# Fitting a nanobody to a thioesterase-like domain

The surface this nanobody covers is built around a helix and the small-residue loop that follows it, with neighbouring strands and part of a second helix at its margins. It belongs to a fluoroacetyl-CoA-specific thioesterase-like domain-containing protein from Alphaproteobacteria. All structures and binding outcomes here are computational estimates, and none has been measured.

Target sequence: MPDGFLGLSARQVISLSCDHFNETKLSVWVVHLACEMACHNILAPGFGADDASVGIHNDIWFWGNAVPGSVLEAEAVISGIDRKRFVFNVFVRCGVAEIARGQHERLMVSQSKFMDAVRQH

Starting nanobody: EVQLVESGGGLVQPGGSLTLSCAASGFDFEESPFAWYRQAPGKKRELVAGINNQGVIVYMDSVKGRFTISRDNAKNSVYLQMNSLRAEDTAVYYCATQLRGGFLTERVWGQGTLVTVSS

Backbone model:
């Protein structure tokens, strides 16, 4: 991974449709997906052909809701790097309203070695 | 269907220039990160340059200052401007998108375009 990644940020937007809701409640999986995609978007430019990242930790508070037809925006900022482990602060909003915030952690892995280990079980 | 089509490869003398293009279709181009990779005979495929949806750009050390990656959302295209080409830049160049699928990175690859740098 290149030098200078600490403090980099990226965003992910998701246009919300009825499929993202359980009745009137925004499903938490949509929030998690937006956060993971935002974190991936920071790391992806530096991925070699066999690089991947896997999520290893979430600590996220859910505060708000949204409506179908609106736009969910997740922002991620790298707040810590320990060798192949990356710590992100994540923030999710809909317009000016806060939906969620917290931390996410990802580990850089070899995709081929990871898949070989999974297949042995 | 997600598709990436590379073009612009060819034979060029050392010190010359080429522009590679990658036309993308079948997915949300504006939200996707992209990268150029290359593979010389008998070598592993290696990252040349990457770009995300927010304009973060990474280059491998040997191409910094010579190559420029860019994207044009209106044309759903990614470019690699290659200047001051050297014999060691000879390879098949691949465009890839680095989609997040499940818990691992999913890559969709183009067919590749050959760049030959020879006297």
């Amino acid at each position: 991974m290149p030098d200078g990644f600490l403090g980099l940020s990226a965003r992910q937007v998701i246009s919300l449709s009825c499929d993202h809701f359980n009745e009137t409640k925004l499903s938490v999986w949509v929030v998690h997906l937006a956060c993971e995609m935002a974190c991936h978007n920071i790391l992806a430019p530096g991925f070699g052909a066999d690089d991947a990242s896997v999520g290893i930790h979430n600590d996220i508070w859910f505060w708000g809701n949204a409506v179908p037809g609106s736009v969910l925006e997740a922002e991620a900022v790298i707040s810590g790097i320990d060798r192949k482990r990356f710590v992100f602060n994540v923030f999710v909003r809909c317009g000016v309203a806060e939906i969620a915030r917290g931390q996410h952690e990802r580990l850089m892995v070899s995709q081929s070695k990871f898949m070989d280990a999974v297949r042995q079980h | 269907e997600v598709q990436l089509v590379e073009s612009g490869g060819g034979l060029v003398q050392p010190g010359g220039s080429l522009t590679l293009s990658c036309a993308a279709s079948g997915f949300d181009f504006e939200e996707s990160p992209f990268a150029w990779y290359r593979q010389a005979p008998g070598k592993k495929r290696e990252l040349v340059a990457g770009i995300n949806n927010q304009g973060v750009i990474v280059y491998m050390d040997s191409v910094k200052g010579r190559f420029t990656i860019s994207r044009d959302n209106a044309k759903n295209s990614v470019y690699l401007q290659m200047n001051s080409l050297r014999a060691e830049d000879t390879a098949v160049y691949y465009c890839a998108t680095q989609l997040r699928g499940g818990f691992l990175t999913e890559r969709v690859w183009g067919q590749g375009t050959l760049v030959t740098v020879s006297s």

Numbering runs sequentially along each chain, not by an antibody scheme. Substitutions are always in the binder, and target residues are identified as such.

## Design 1

What happens when the starting nanobody receives N53S and V58I in CDR2 and F103Y in CDR3?

It ranks far worse, and the start remains the running best. The binder adopts a different pose. Position 53 loses its hydrogen bond to the target's R11 backbone, position 58 trades target P2, F5, P45 and G46 for W61 and W63, and Y103 lands on target L6 and G7. The move cannot be traced to any one substitution.

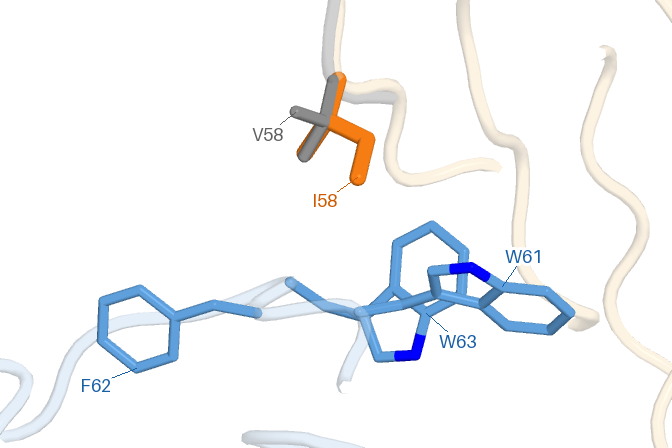
V58I near target W61, F62 and W63, with the old binder laid onto the new pose, the old side chain gray, the new one orange and target residues blue. Only one of the repeated predictions is pictured each time, with dashes for its possible hydrogen bonds; some don't hold up in repeat predictions, and the text doesn't count them.

## Design 2

How does the start fare with V58S in CDR2 and R107M in CDR3?

It is expected to be a far weaker binder, so neither is kept. No reliable pose emerges, leaving only the old contacts as clues. Serine offers little to the nonpolar patch around target F5 and P45, and methionine cannot reproduce arginine's hydrogen bonds to the backbone of target G48, A49 and D51.

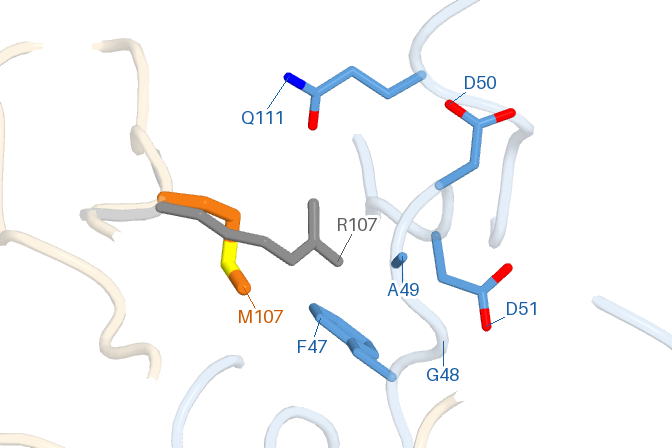
R107M beside target G48, A49 and D51, with the variant laid onto the earlier pose.

## Design 3

What follows from R100L and R107K, both in CDR3?

The design ranks better and becomes the running best. L100 still lies against target E36, M37 and H40. It gives up a salt bridge to target E36 but removes a positive charge near target R106, possibly a favorable trade. K107 keeps hydrogen bonds to the backbone of target G48 and D51. Elsewhere, E31 meets target Q12, P33 meets target H40, and N53's backbone bonds to target N41. The gain belongs to the pair.

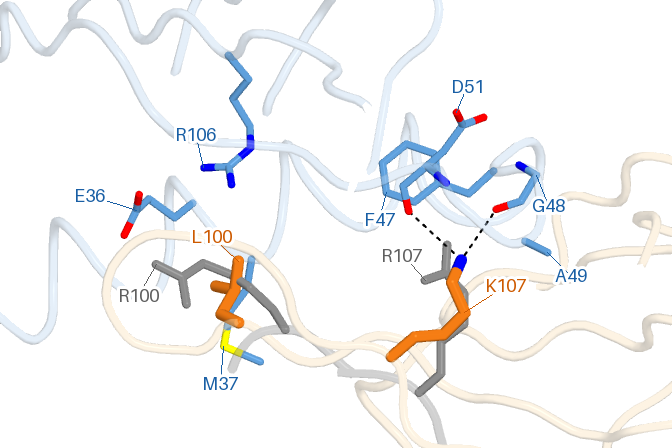
R100L and R107K with target E36, M37, G48, D51 and R106.

## Design 4

How do G50I in CDR2 and Q98W in CDR3 affect the running best?

The result is predicted to bind more weakly and is set aside. I50 adds packing against target A44 and P45. W98 touches target H40 and A44 but loses glutamine's contact with target F47 and the hydrogen bonds to target H40 and D51. E31 also lets go of target Q12 and N41. The added bulk may keep the binder from seating closely.

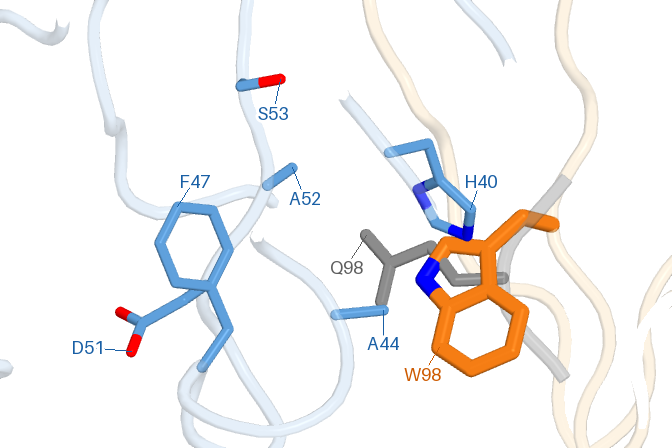
Q98W among target H40, A44, F47 and D51.

## Design 5

Where do T105V and K107H in CDR3 leave the binder?

It ranks worse, and both are dropped. Valine resembles threonine in shape and still touches target H40, but it has no hydroxyl, and the hydrogen bonds to the target's S53 backbone disappear. The shorter H107 rests on target A49 without bonding to target G48 or D51. Losing these polar anchors is a plausible cause.

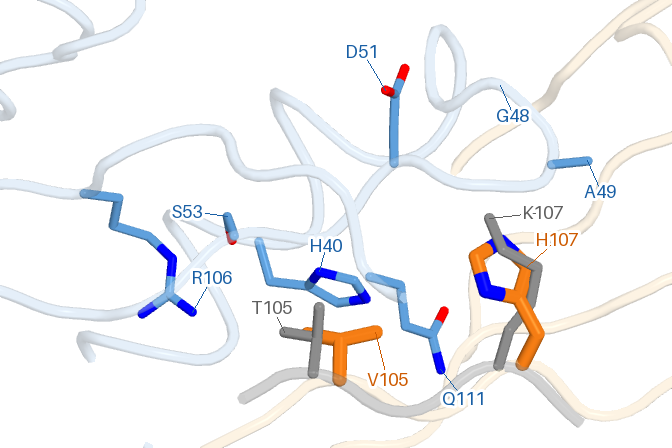
T105V and K107H with target H40, G48, A49, D51 and S53.

## Design 6

What comes of I57T in CDR2 with Q98I and F103G in CDR3?

This design is predicted to bind more tightly, and all three substitutions join the running best. I98 surrenders a hydrogen bond to target D51 but keeps its backbone bond to target H40, and its packing extends from target H40 and F47 to A44. A branched hydrocarbon may suit this largely nonpolar spot. G103 loses phenylalanine's contact with target F114, and position 57 has no lasting contact before or after, so contacts do not explain any benefit from those two.

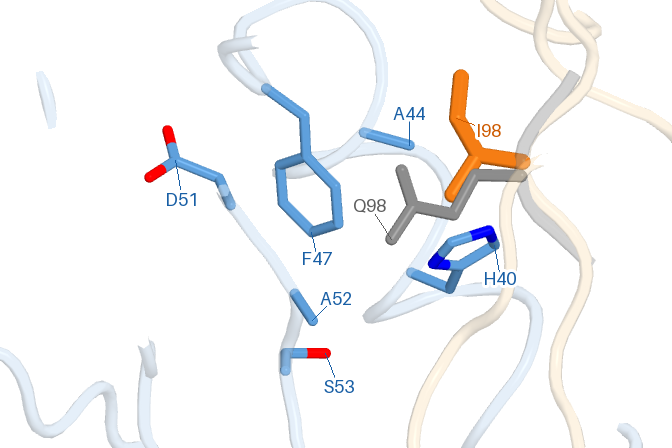
Q98I among target H40, A44, F47 and D51.

## Design 7

What do two tyrosines do, E31Y in CDR1 and G103Y in CDR3?

Predicted binding is about the same, and the running best stands. Y31 loses the hydrogen bond to target Q12 but lies against target Q12 and V13, keeping its backbone bond to target N41. Like glycine, Y103 only grazes the target strand from S53 to G55.

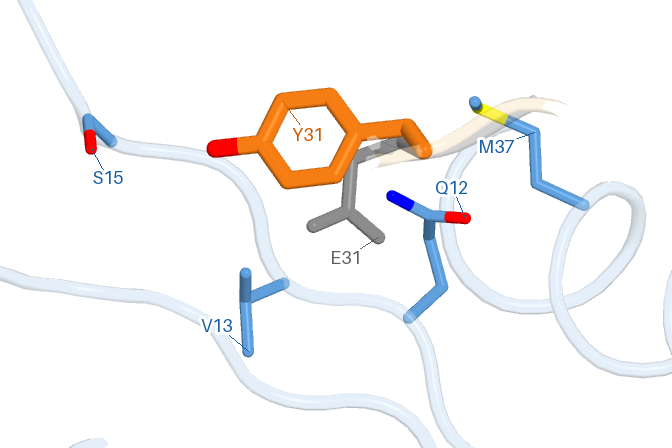
E31Y near target Q12, V13, S15 and M37.

## Design 8

How does a design with D28T in CDR1, Q54E in CDR2 and I98V in CDR3 compare?

It is expected to be a weaker binder and goes no further. E54 gains a salt bridge to target R11 but leaves target A10, while the backbones of E31 and N53 lose their bonds to target N41. Those losses may outweigh the charge pair. V98 keeps isoleucine's partners with one carbon fewer, and position 28 stays out of steady contact.

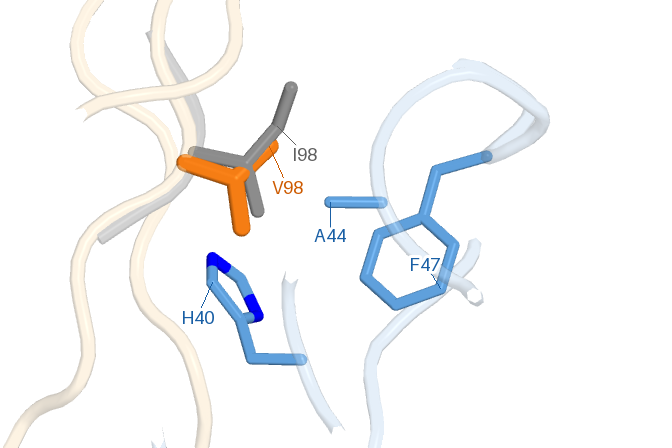
I98V beside target H40, A44 and F47.

## Design 9

What is the effect of E31D in CDR1 with L104I and T105S in CDR3?

The design ranks about level with the running best and does not replace it. D31 preserves the hydrogen bonds to target Q12 and N41. I104 holds target V54 and F114 while leaving A52, and S105 keeps the bonds to target S53 but no longer touches target H40. New contacts, from P33 to target N41 and P45 and from N53 to target Q12, may offset the lost packing.

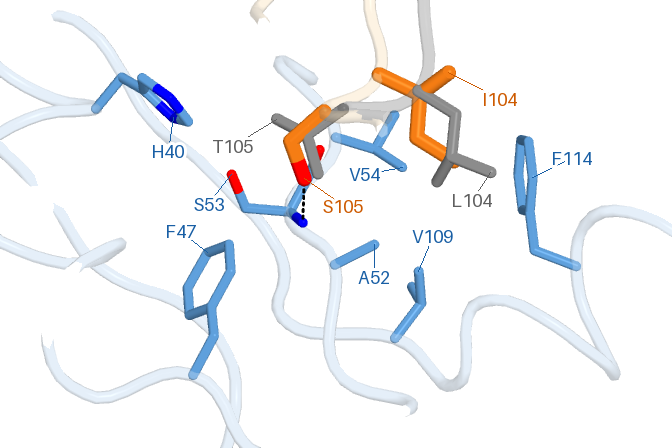
L104I and T105S with target H40, A52, S53, V54 and F114.

## Design 10

What if T105S comes with V58L in CDR2?

This pair ranks worse and is discarded. Serine again bonds to target S53 and loses target H40, while position 58 shifts from target P45 to G46. Since serine was tolerated in design 9, leucine is a suspect, although the other substitutions there could have masked a cost.

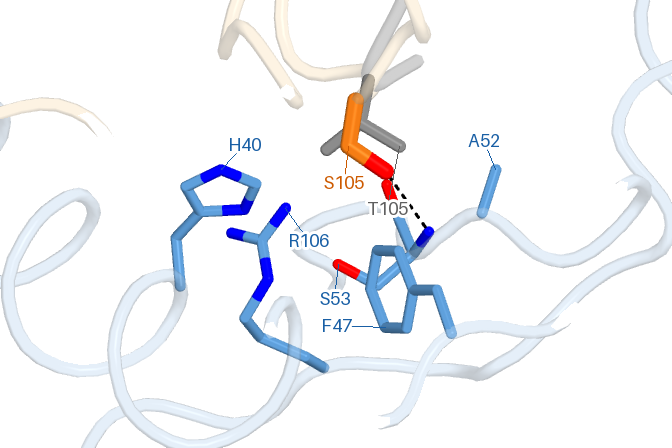
T105S near target H40, A52 and S53.

## Design 11

How does the binder respond to P33Y in CDR1 and L100F in CDR3?

It is predicted to bind far more weakly, and neither substitution stays. Its placement on the target is uncertain. In the running best, P33 sits against target H40 and A44, and L100 against target E36, M37 and H40. Both face the same helix, which may leave too little room for aromatic rings.

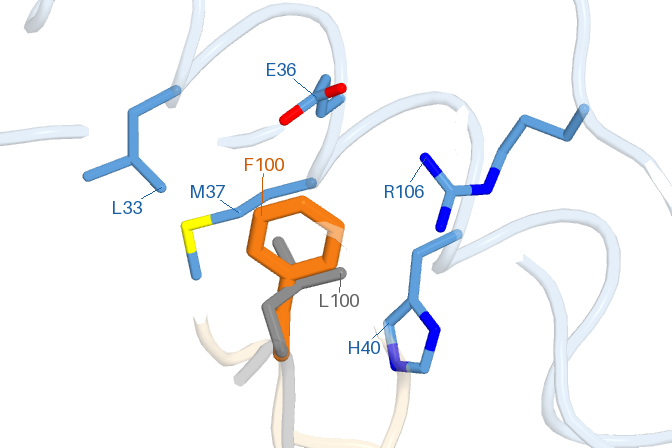
L100F beside target L33, E36, M37 and H40.

## Design 12

What results from E31Q in CDR1 with I98D and K107Y in CDR3?

The design ranks far worse and is not carried forward. With no dependable pose, the explanation is tentative. Aspartate would put a charge against nonpolar target A44 and F47, and tyrosine would remove the ammonium group that bonds to the backbone of target G48, A49 and D51. E31Q seems less suspect, given the earlier tolerance there.

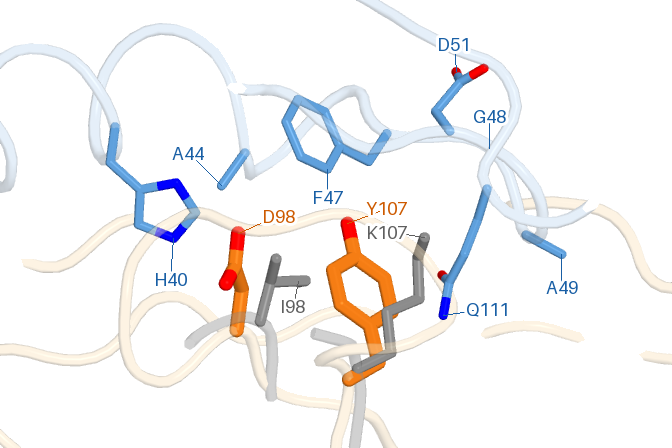
I98D and K107Y with target H40, A44, F47, A49 and D51, the variant laid onto the earlier pose.

## Design 13

Where does N52H in CDR2 with L104S in CDR3 rank?

It ranks far worse, leaving the running best unchanged. H52 bonds to the backbone of target S9 instead of N41, and the backbones of E31 and N53 also lose target N41. S104 gives up leucine's packing against target A52, V54 and F114. Either the disrupted polar network or the vacated hydrophobic patch could account for the drop.

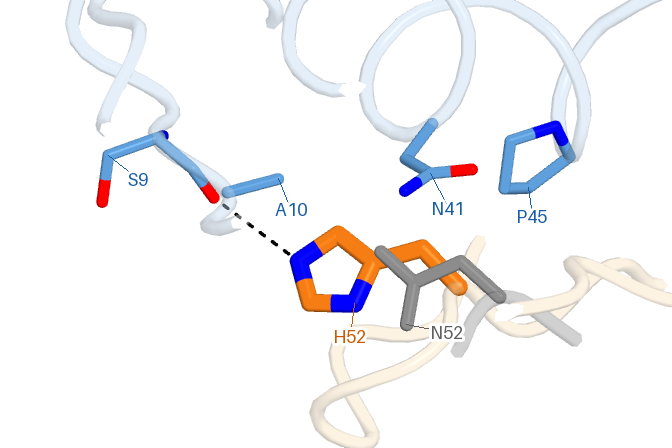
N52H among target S9, A10, N41 and P45.

## Design 14

What do G50K and N53I do together in CDR2?

A far weaker binder is expected, so both are rejected. The prediction settles on no clear pose. Lysine may crowd the space by target P45 that glycine left open, and isoleucine cannot make asparagine's side-chain hydrogen bond to the target's R11 backbone.

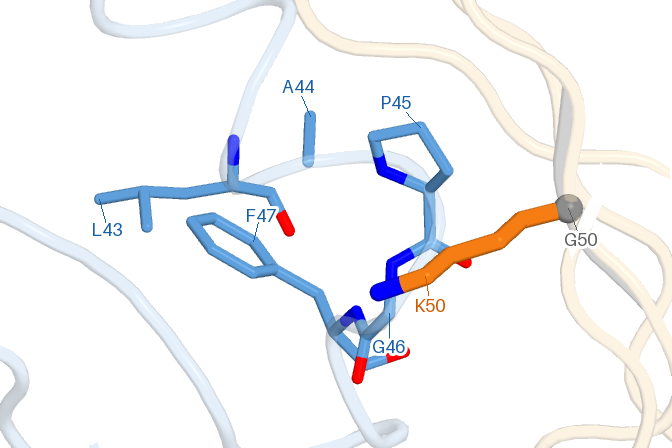
G50K near target A44, P45 and G46, with the variant laid onto the earlier pose.

## Design 15

How do I51V in CDR2 and T105L in CDR3 fare?

The design is predicted to bind far more weakly and is dropped. It too lacks a trustworthy pose. I51 only brushes target P45, so suspicion falls mainly on L105, which adds bulk and removes a hydroxyl where the binder's backbone pairs closely with target S53.

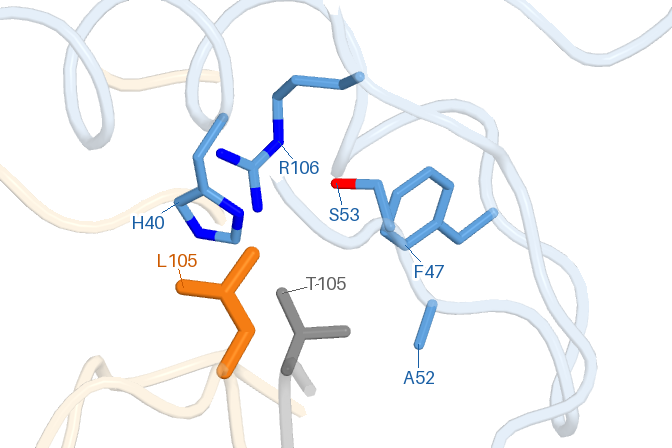
T105L beside target H40, F47, A52 and S53.

## Design 16

What happens with Q54D in CDR2 plus G103F and T105S in CDR3?

The design ranks worse, and the running best holds. D54 forms a salt bridge with target R11, and F103 reaches target V54 and F114. However, position 54 loses its packing against target A10 and R11, positions 33 and 105 lose target H40, and E31 and N53 lose their backbone bonds to target N41. As in design 8, an acid at 54 accompanies a loosened polar network, though neither design isolates it.

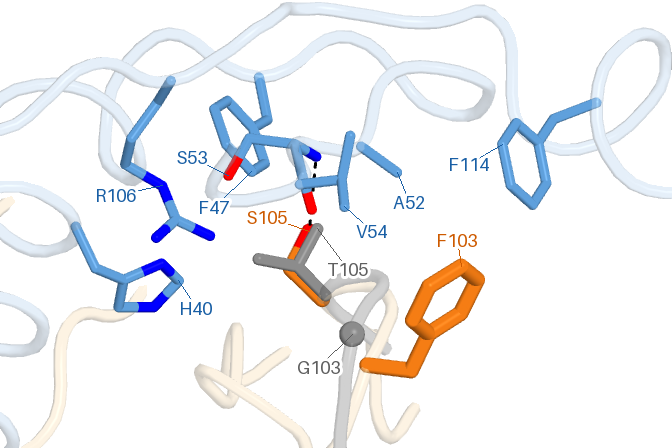
G103F and T105S with target H40, S53, V54 and F114.

## What this target wants from a binder

The overall best is design 6, which carries I57T, Q98I, R100L, F103G and R107K. It ranks far better than the start, and its interface is predicted with confidence.

Final nanobody: EVQLVESGGGLVQPGGSLTLSCAASGFDFEESPFAWYRQAPGKKRELVAGINNQGVTVYMDSVKGRFTISRDNAKNSVYLQMNSLRAEDTAVYYCATILLGGGLTEKVWGQGTLVTVSS

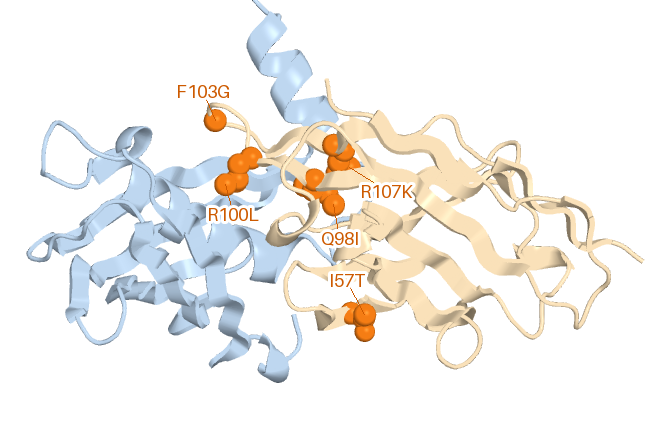
The final complex, with the target pale blue, the binder pale orange and side chains that differ from the start as orange spheres.

The predictions favor medium-sized aliphatic side chains in CDR3: I98 against target H40, A44 and F47, L100 along target E36, M37 and H40, and L104 on target A52, V54 and F114. Compact P33 and V58 extend this packing across target H40, A44 and P45.

They also favor hydrogen bonds to the target's backbone. N52 reaches target N41, while N53 and neutral Q54 reach target R11. A small hydroxyl side chain at 105, preferably threonine, engages target S53. A long, positive side chain at 107 holds the target loop around A49, alongside framework Y37. Positions 31 and 103 appear more permissive.

Because substitutions came in groups, the cautions are inferences. The predictions argue against extra bulk at 33, 50 and 105, aromatic rings at 98, 100 and 107, acids at 54 and 98, and serine at 58 or 104. They favor preserving the hydrogen bonds around target N41 over adding a salt bridge to target R11.